# Editing a minibinder against a tetratricopeptide repeat protein

The target is a tetratricopeptide repeat protein from Erysipelothrix aquatica.

Target sequence: MNHFETEISQTRQLLESRAYNQAHHFVSQLIVQNPYAAIPQNLLAVVLDAMGDSELALIHFRIAWILEPQSRVVNYNLSLLDSHFRTKKYALTPADCAVEHTLSSVRLEKHGNVSIIVPIHRSPSLFNR

Starting binder: MVKISPEEEKRYEKEILEEFEKFLEKHPSLKDDPKLAFIEFLSNMKSMSPGMLYVAYKIKKEL

Structure prediction before any mutation:
């Protein structure tokens, strides 16, 4: 029911066209319509990273994980965040996870404390729809 | 796999719930839908350790 195949294809097409503002708007609307679905959060994270906002991308990968912790795609993407070796290519579908062109050395560090610092202007508001 | 002590788990739970309460006080209309409010709250957190992320998941499940 929450498979989003068409929406994933549209997001990929927009990213490939470097239409990042359009991708962001499209996925933001998808999140508003499906606030408990992990896939829209994963899509937003990928779009945000493509826009250069990797810190915000990490936040949305983590929200996707909290919504669906068994997601193969989201777990794959989170494992890439600890990589320092190569250009990261985040997955949109399970098939992207089977492509092993991305190398990572996963190392979880206990570095830093959780803090709530700044309102995030590129995250969609769930309450002002 | 993330492993934290029961003492760490309780500490993280307290910290996350305290920050969530502060968030709700700044946005009192969000108290009407705590599940949705928690997701919005998560979008405002700068970062979490893997242990805190696990505890946040457990909190979300209980909402």
């Amino acid at each position: 029911m929450n498979h989003f195949e068409t929406e994933i294809s549209q997001t990929r097409q927009l990213l490939e066209s470097r239409a990042y503002n359009q991708a962001h708007h499209f996925v933001s609307q998808l999140i508003v319509q499906n606030p408990y679905a992990a896939i829209p959060q994963n899509l937003l994270a990928v779009v945000l990273d493509a826009m250069g906002d990797s810190e915000l991308a990490l936040i949305h990968f983590r929200i996707a994980w909290i919504l669906e912790p068994q997601s193969r795609v989201v777990n794959y993407n989170l494992s890439l965040l600890d990589s320092h070796f190569r250009t990261k290519k985040y997955a949109l579908t399970p098939a992207d996870c089977a492509v092993e062109h991305t190398l990572s050395s996963v190392r979880l560090e206990k570095h830093g404390n959780v803090s709530i610092i700044v309102p995030i202007h590129r995250s969609p508001s769930l309450f002002n729809r | 796999m993330v492993k934290i002590s029961p003492e760490e788990e309780k500490r993280y739970e307290k910290e996350i719930l305290e920050e969530f309460e502060k968030f709700l006080e700044k946005h009192p209309s969000l108290k009407d839908d705590p599940k949705l409010a928690f997701i919005e709250f998560l979008s405002n957190m700068k970062s979490m350790s893997p242990g805190m992320l696990y505890v946040a998941y457990k909190i979300k499940k209980e909402l």

Every structure and outcome here is computed by a model, and no binding was measured.

## 1. Positions 35, 41 and 53

What's the binding outcome of changing the binder's Lys35 to Arg, Phe41 to Trp and Leu53 to Phe? A large predicted reduction from the starting design, our first template. In helix 3, Arg35 still meets the target's Tyr36, but Trp41 loses the target's Ile116. In helix 4, Phe53 keeps the target's Arg62 and Ile66 but drops Trp65. The larger rings may fit poorly.

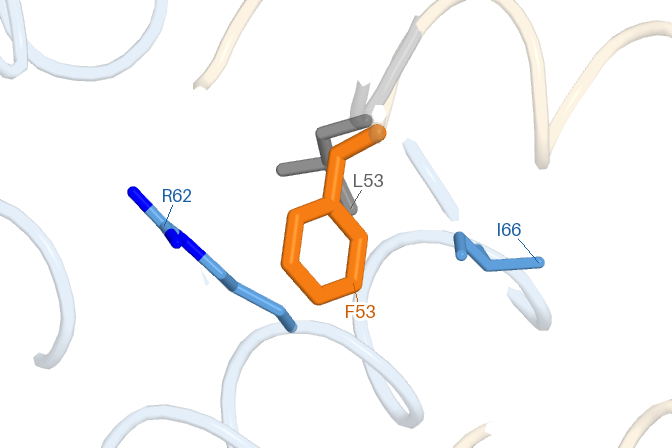
Leu53 to Phe beside Arg62 and Ile66, with the old side chain gray, the new one orange and target residues blue. Each close-up shows one of several predicted models, with close polar atoms joined by dashes; the description keeps to bonds found in a majority of the models.

## 2. Positions 43, 44 and 52

Do Ser43 to Ala, Asn44 to His and Met52 to Glu hold the target more firmly than the template does? No, less firmly, the model predicts. Position 43 still grazes the target's Ile59, His60 and Ile63, but His44 loses its faint contacts and the binder shifts. Glu52 gives up methionine's packing on the target's Val114, plausibly because a charge suits that greasy neighbor poorly.

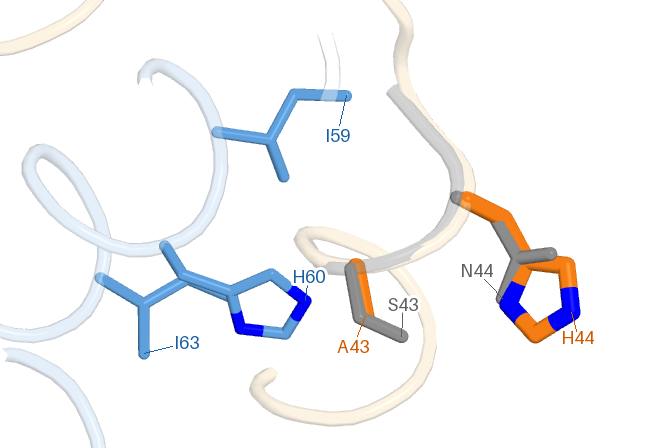
Ser43 to Ala and Asn44 to His near the target's Ile59, His60 and Ile63.

## 3. Positions 47 and 54

Do Ser47 to Glu and Tyr54 to Gln weaken the interaction? No, the predicted interaction tightens greatly, and this variant becomes the template. Loop position 47 only brushes the target's Arg62 before and after, as position 54 does its Trp65, while the binder's Met1 newly rests on Trp65. Glutamate might complement the arginine's charge, but these contacts hardly explain so large a gain.

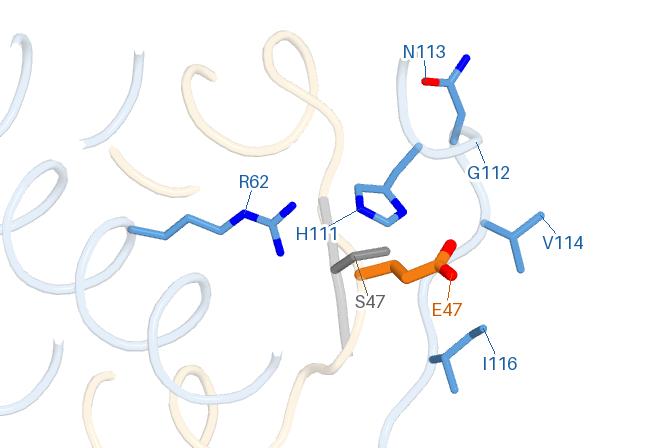
Ser47 to Glu with the target's Arg62, Val114 and Ile116.

## 4. Positions 22 and 30

Is the variant with Lys22 to Arg and Leu30 to Met a gain or a loss? A predicted gain, and both edits join the template. Position 22, in helix 1, has no lasting target contact either way. In helix 2, Met30 lies against the target's Phe127 just as leucine did, so the contacts leave the gain unexplained.

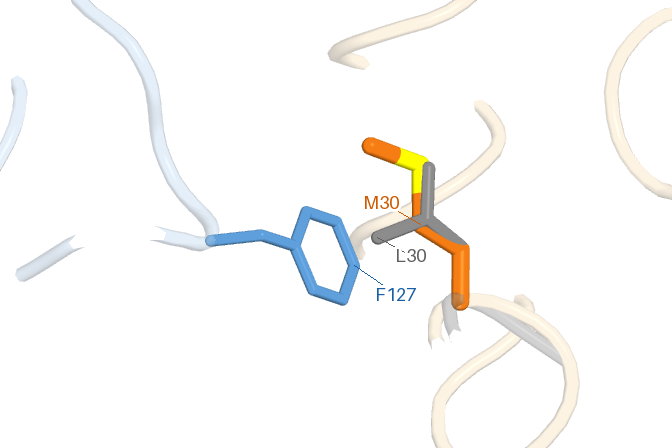
Leu30 to Met beside the target's Phe127.

## 5. Positions 37 and 40

What comes of Ala37 to Trp and Glu40 to Tyr? A steep drop in predicted binding. Both original helix 3 residues touch the target's Phe127, and Glu40 hydrogen-bonds to the backbone of its Leu126. The model cannot place the variant reliably; two big rings may crowd this spot.

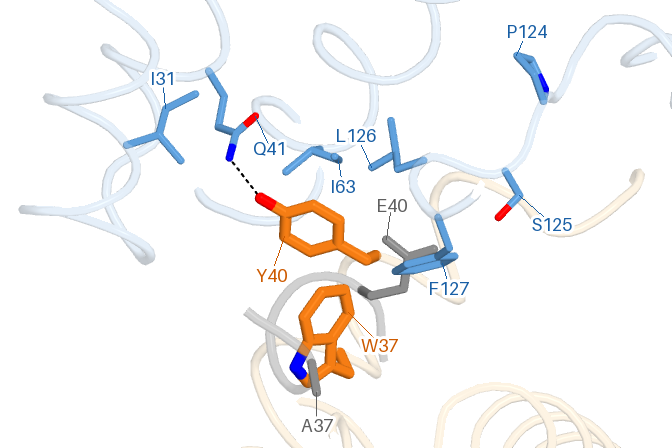
Ala37 to Trp and Glu40 to Tyr near the target's Leu126 and Phe127.

## 6. Positions 30 and 48

Is the target held more firmly with Met30 to Val and Met48 to Gln? No, far less firmly in the prediction, with no dependable pose. Valine has less reach toward the target's Phe127. Loop residue Met48 lies along the target's Arg62 and bonds to it through the backbone, and polar glutamine may replace that packing badly.

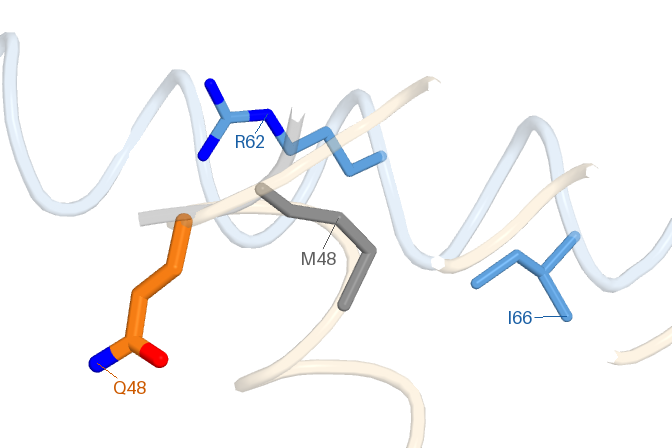
Met48 to Gln on the template's pose, with the target's Arg62 and Ile66.

## 7. Positions 36 and 37

Do Leu36 to Val and Ala37 to Met weaken the interaction? Yes, the model expects severe weakening and leaves the binder's placement uncertain. Leu36 nestles among the target's Pro35, Tyr36, Leu126 and Phe127. Valine may underfill that space, while methionine adds bulk where Ala37 already touches Phe127.

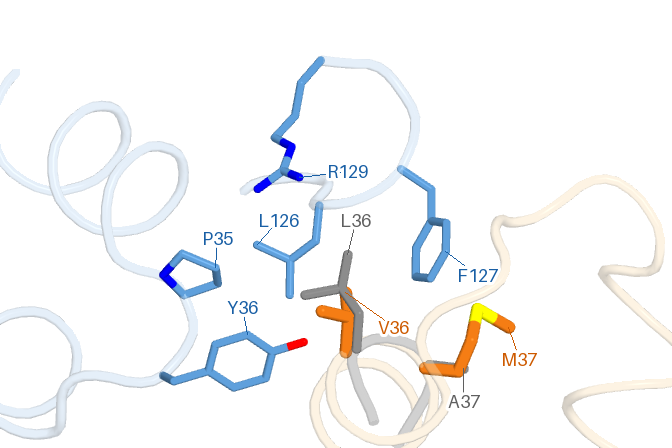
Leu36 to Val and Ala37 to Met on the template's pose, near the target's Pro35, Tyr36 and Phe127.

## 8. Positions 43 and 48

Do Ser43 to Thr and Met48 to Asp help or hurt? They appear to hurt predicted binding badly, and no trustworthy pose emerges. Threonine adds a branch where serine skims the target's Ile59, His60 and Ile63. Aspartate could in principle pair with the target's Arg62, but lacks methionine's long nonpolar surface.

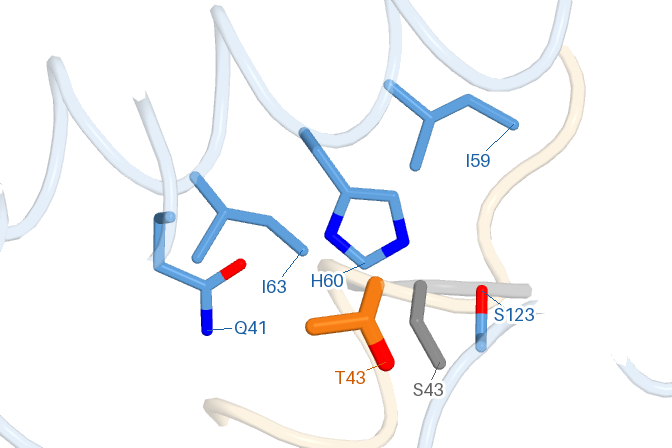
Ser43 to Thr on the template's pose, near the target's Ile59, His60 and Ile63.

## 9. Positions 37 and 42

What's the outcome of Ala37 to Met and Leu42 to Ile? A large predicted reduction. Position 37 still meets the target's Phe127, and position 42, in helix 3, still meets its Ile63 and Ile66. The binder's Leu36 loses a backbone hydrogen bond, but Asp33 and Lys60 each gain a bond, so the contacts offer no clear explanation.

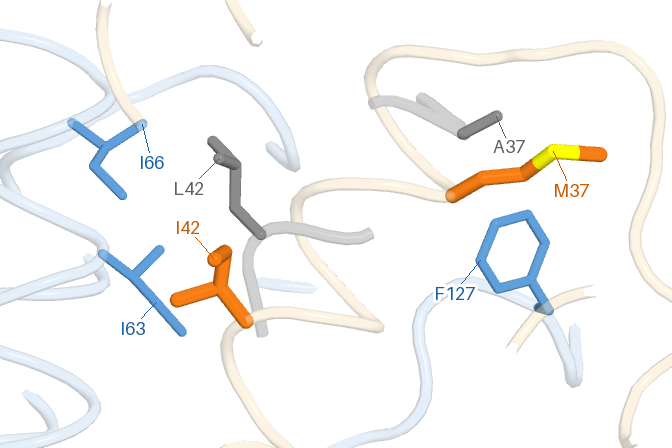
Ala37 to Met and Leu42 to Ile with the target's Ile63, Ile66 and Phe127.

## 10. Positions 33 and 42

Do Asp33 to Phe and Leu42 to Gln give a firmer hold? No, a much looser one is predicted, without a credible pose. Phenylalanine replaces a small charged loop residue touching the target's Phe127. Glutamine brings a polar amide to the target's Ile63 and Ile66, which probably prefer leucine's hydrocarbon.

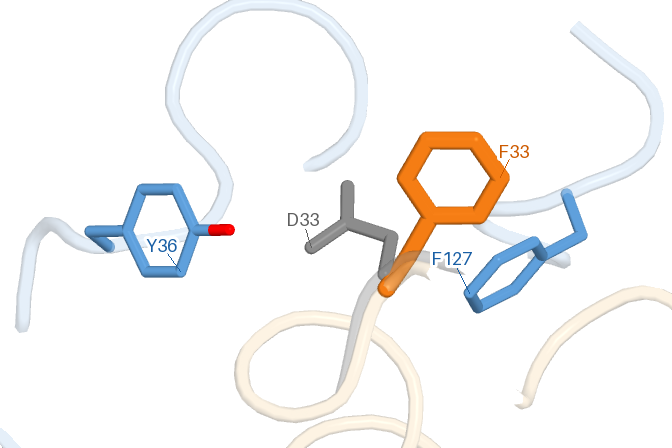
Asp33 to Phe on the template's pose, with the target's Tyr36 and Phe127.

## 11. Positions 40 and 53

Do Glu40 to Ala and Leu53 to Ala weaken the interaction? No, predicted binding is essentially unaffected, and the template stays. Ala40 gives up the target's Leu126 and Phe127, while Ala53 still reaches its Arg62, Trp65 and Ile66. The binder's Met48, Pro50 and Lys60 pick up contacts, perhaps compensating. Glu40's hydrogen bond looks dispensable.

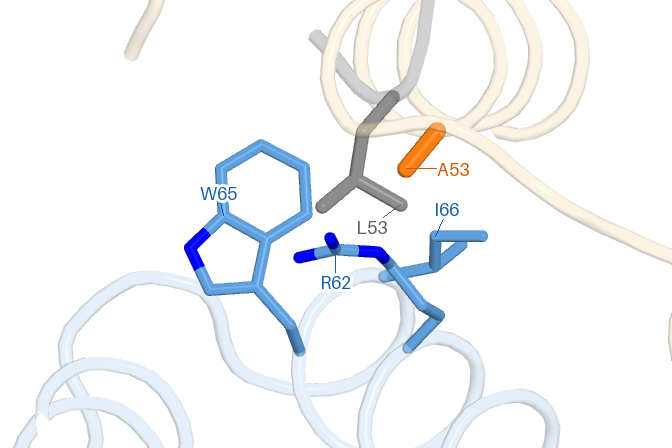
Leu53 to Ala with the target's Arg62, Trp65 and Ile66.

## 12. Positions 40 and 48

Is pairing Glu40 to Tyr with Met48 to Gln a gain or a loss? A heavy predicted loss. The binder docks differently: Tyr40 leaves the target's Leu126 and Phe127 to hydrogen-bond with its Gln41 and lean on Ile63. Gln48 lets go of the target's Arg62, and the new contacts apparently don't make up for the old.

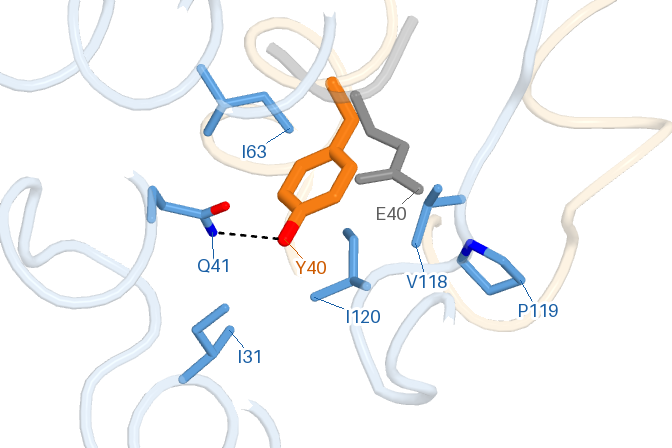
Glu40 to Tyr with the target's Gln41 and Ile63.

## 13. Positions 35 and 53

What happens with Lys35 to Arg and Leu53 to Ile? Predicted binding falls sharply, and the pose is unresolved. Arginine keeps the charge of the lysine lying on the target's Tyr36. Isoleucine branches nearer the backbone than leucine, which may be awkward against the target's Arg62, Trp65 and Ile66.

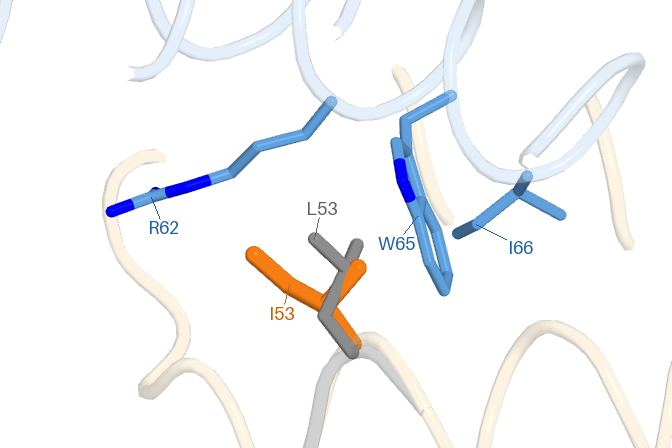
Leu53 to Ile on the template's pose, with the target's Arg62, Trp65 and Ile66.

## 14. Positions 46 and 53

Do Lys46 to Phe and Leu53 to Ile grip the target more firmly? No, far less firmly, according to the model, which again cannot settle the pose. Lys46 bonds to the target's Arg62 through its backbone, so phenylalanine might disturb it by reshaping the loop. Isoleucine at 53, shared with the previous variant, is also a suspect.

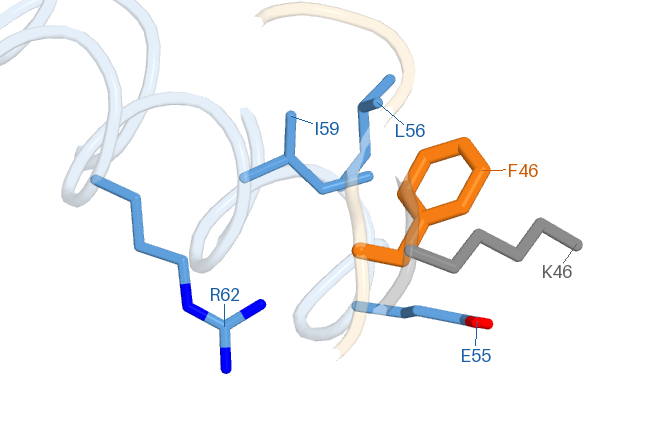
Lys46 to Phe on the template's pose, near the target's Ile59 and Arg62.

## 15. Positions 53, 57 and 60

Do Leu53 to Met, Tyr57 to His and Lys60 to Tyr weaken the interaction? No, it tightens in the prediction, and all three helix 4 edits enter the template. Met53 keeps the target's Arg62 and Trp65 but releases Ile66. His57 leaves Trp65, stays on the target's Ile66 and Pro69, and adds a hydrogen bond to Ile66's backbone. Tyr60 trades Ile66 for the target's Leu67.

Elsewhere, the binder's Asp33 bonds to the target's Tyr36 and Gln54 settles on Trp65, while Leu36 and Met48 lose backbone bonds. Histidine's bond and tyrosine's broad ring may both help, though neither is tested alone.

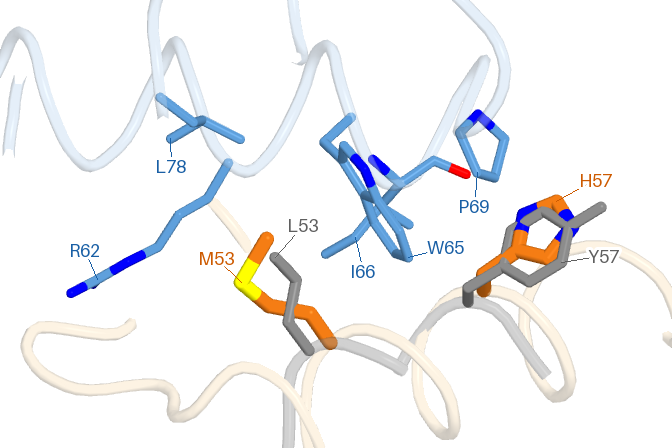
Leu53 to Met and Tyr57 to His with the target's Arg62, Trp65, Ile66 and Pro69.

## 16. Positions 33, 48 and 57

Are Asp33 to Ile, Met48 to Gln and His57 to Met a gain or a loss? A large predicted loss, with no reliable placement. The new side chains at 33 and 57 cannot recreate the hydrogen bonds to the target's Tyr36 and Ile66, and glutamine again replaces the methionine on its Arg62. Any of these could be responsible.

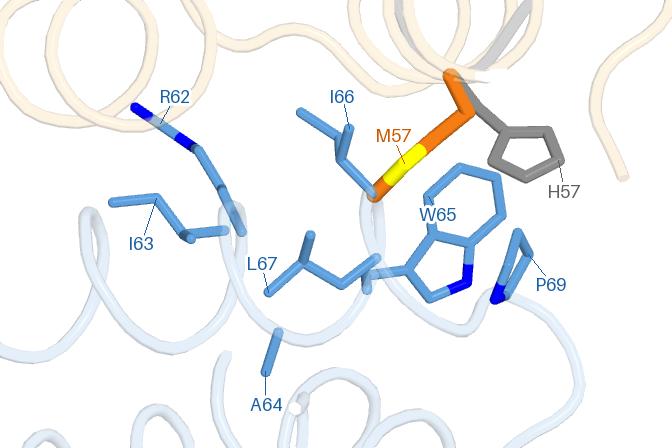
His57 to Met on the template's pose, near the target's Ile66 and Pro69.

## 17. Positions 53, 57 and 60

What's the outcome of Met53 to Leu, His57 to Trp and Tyr60 to Ala? A major predicted reduction, with the pose in doubt. Leucine served at 53 in earlier templates, so suspicion falls on the others. Tryptophan may be too large beside the target's Ile66 and Pro69, and alanine too short for its Leu67.

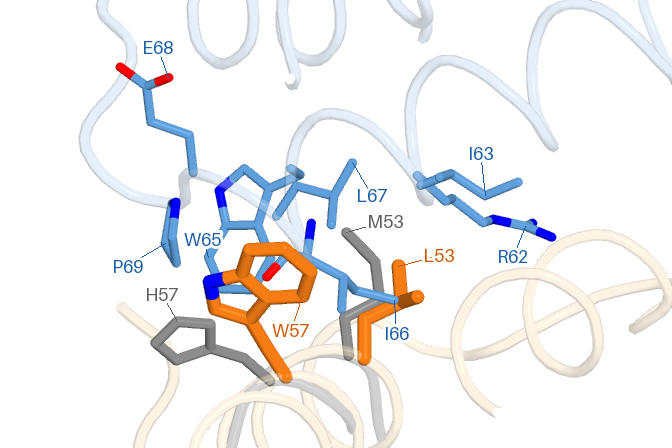
Met53 to Leu and His57 to Trp on the template's pose, near the target's Trp65, Ile66 and Pro69.

## 18. Positions 48 and 53

Do Met48 to Trp and Met53 to Ile leave the target more firmly bound? No, less firmly, as modelled. Trp48 stays on the target's Arg62, and Ile53 adds Ile66 to Arg62 and Trp65. Other contacts form too, but the binder's Lys35 and Gln54 lose theirs. Flexible methionines may simply fit better.

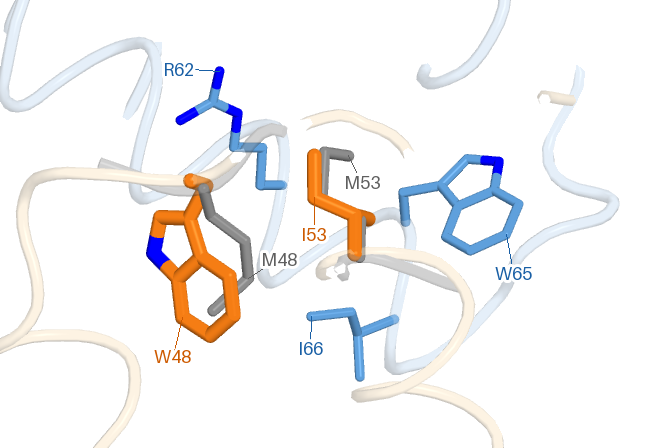
Met48 to Trp and Met53 to Ile with the target's Arg62, Trp65 and Ile66.

## 19. Positions 13 and 47

Do Glu13 to Ser and Glu47 to Gly weaken the interaction? No, the prediction hardly moves, and the template stays. Position 13, in helix 1, has no lasting target contact. Gly47 still skims the target's Arg62, and the binder's Met48 regains its backbone bond there. Glu47's charge therefore seems inessential.

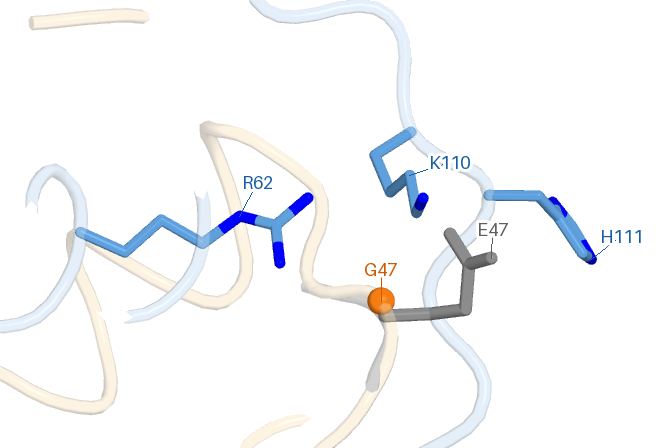
Glu47 to Gly near the target's Arg62.

## What this target wants

The best design is variant 15, with a confidently modelled interface and predicted binding far better than the start. It carries Arg22, Met30, Glu47, Met53, Gln54, His57 and Tyr60.

Final binder: MVKISPEEEKRYEKEILEEFERFLEKHPSMKDDPKLAFIEFLSNMKEMSPGMMQVAHKIYKEL

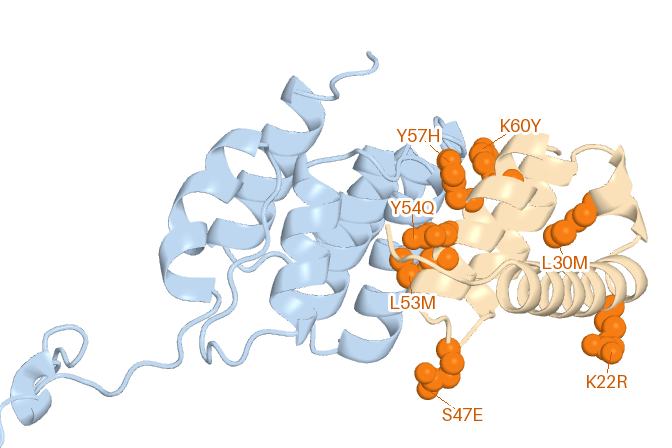
The final complex, with the target pale blue, the binder pale orange and changed side chains as orange spheres.

The predictions favor covering the target's helical patch of Arg62, Ile63, Trp65, Ile66 and Leu67 with mostly nonpolar side chains: the binder's Ile39, Leu42, Met48, Met53 and Tyr60. They also favor glutamine at 54 beside Trp65, and a compact hydrogen-bonding ring at 57 for Ile66's backbone. At the target's Pro35 and Tyr36 loop, the favored arrangement has Lys35 and Leu36 packing, with Asp33 supplying a hydrogen bond.

Every variant that replaces Met48 or Leu42, enlarges Ala37, or puts tyrosine at 40 or isoleucine at 53 is predicted to bind worse. These edits always come with others, so the pattern is a guide to what to avoid and cannot convict any single one.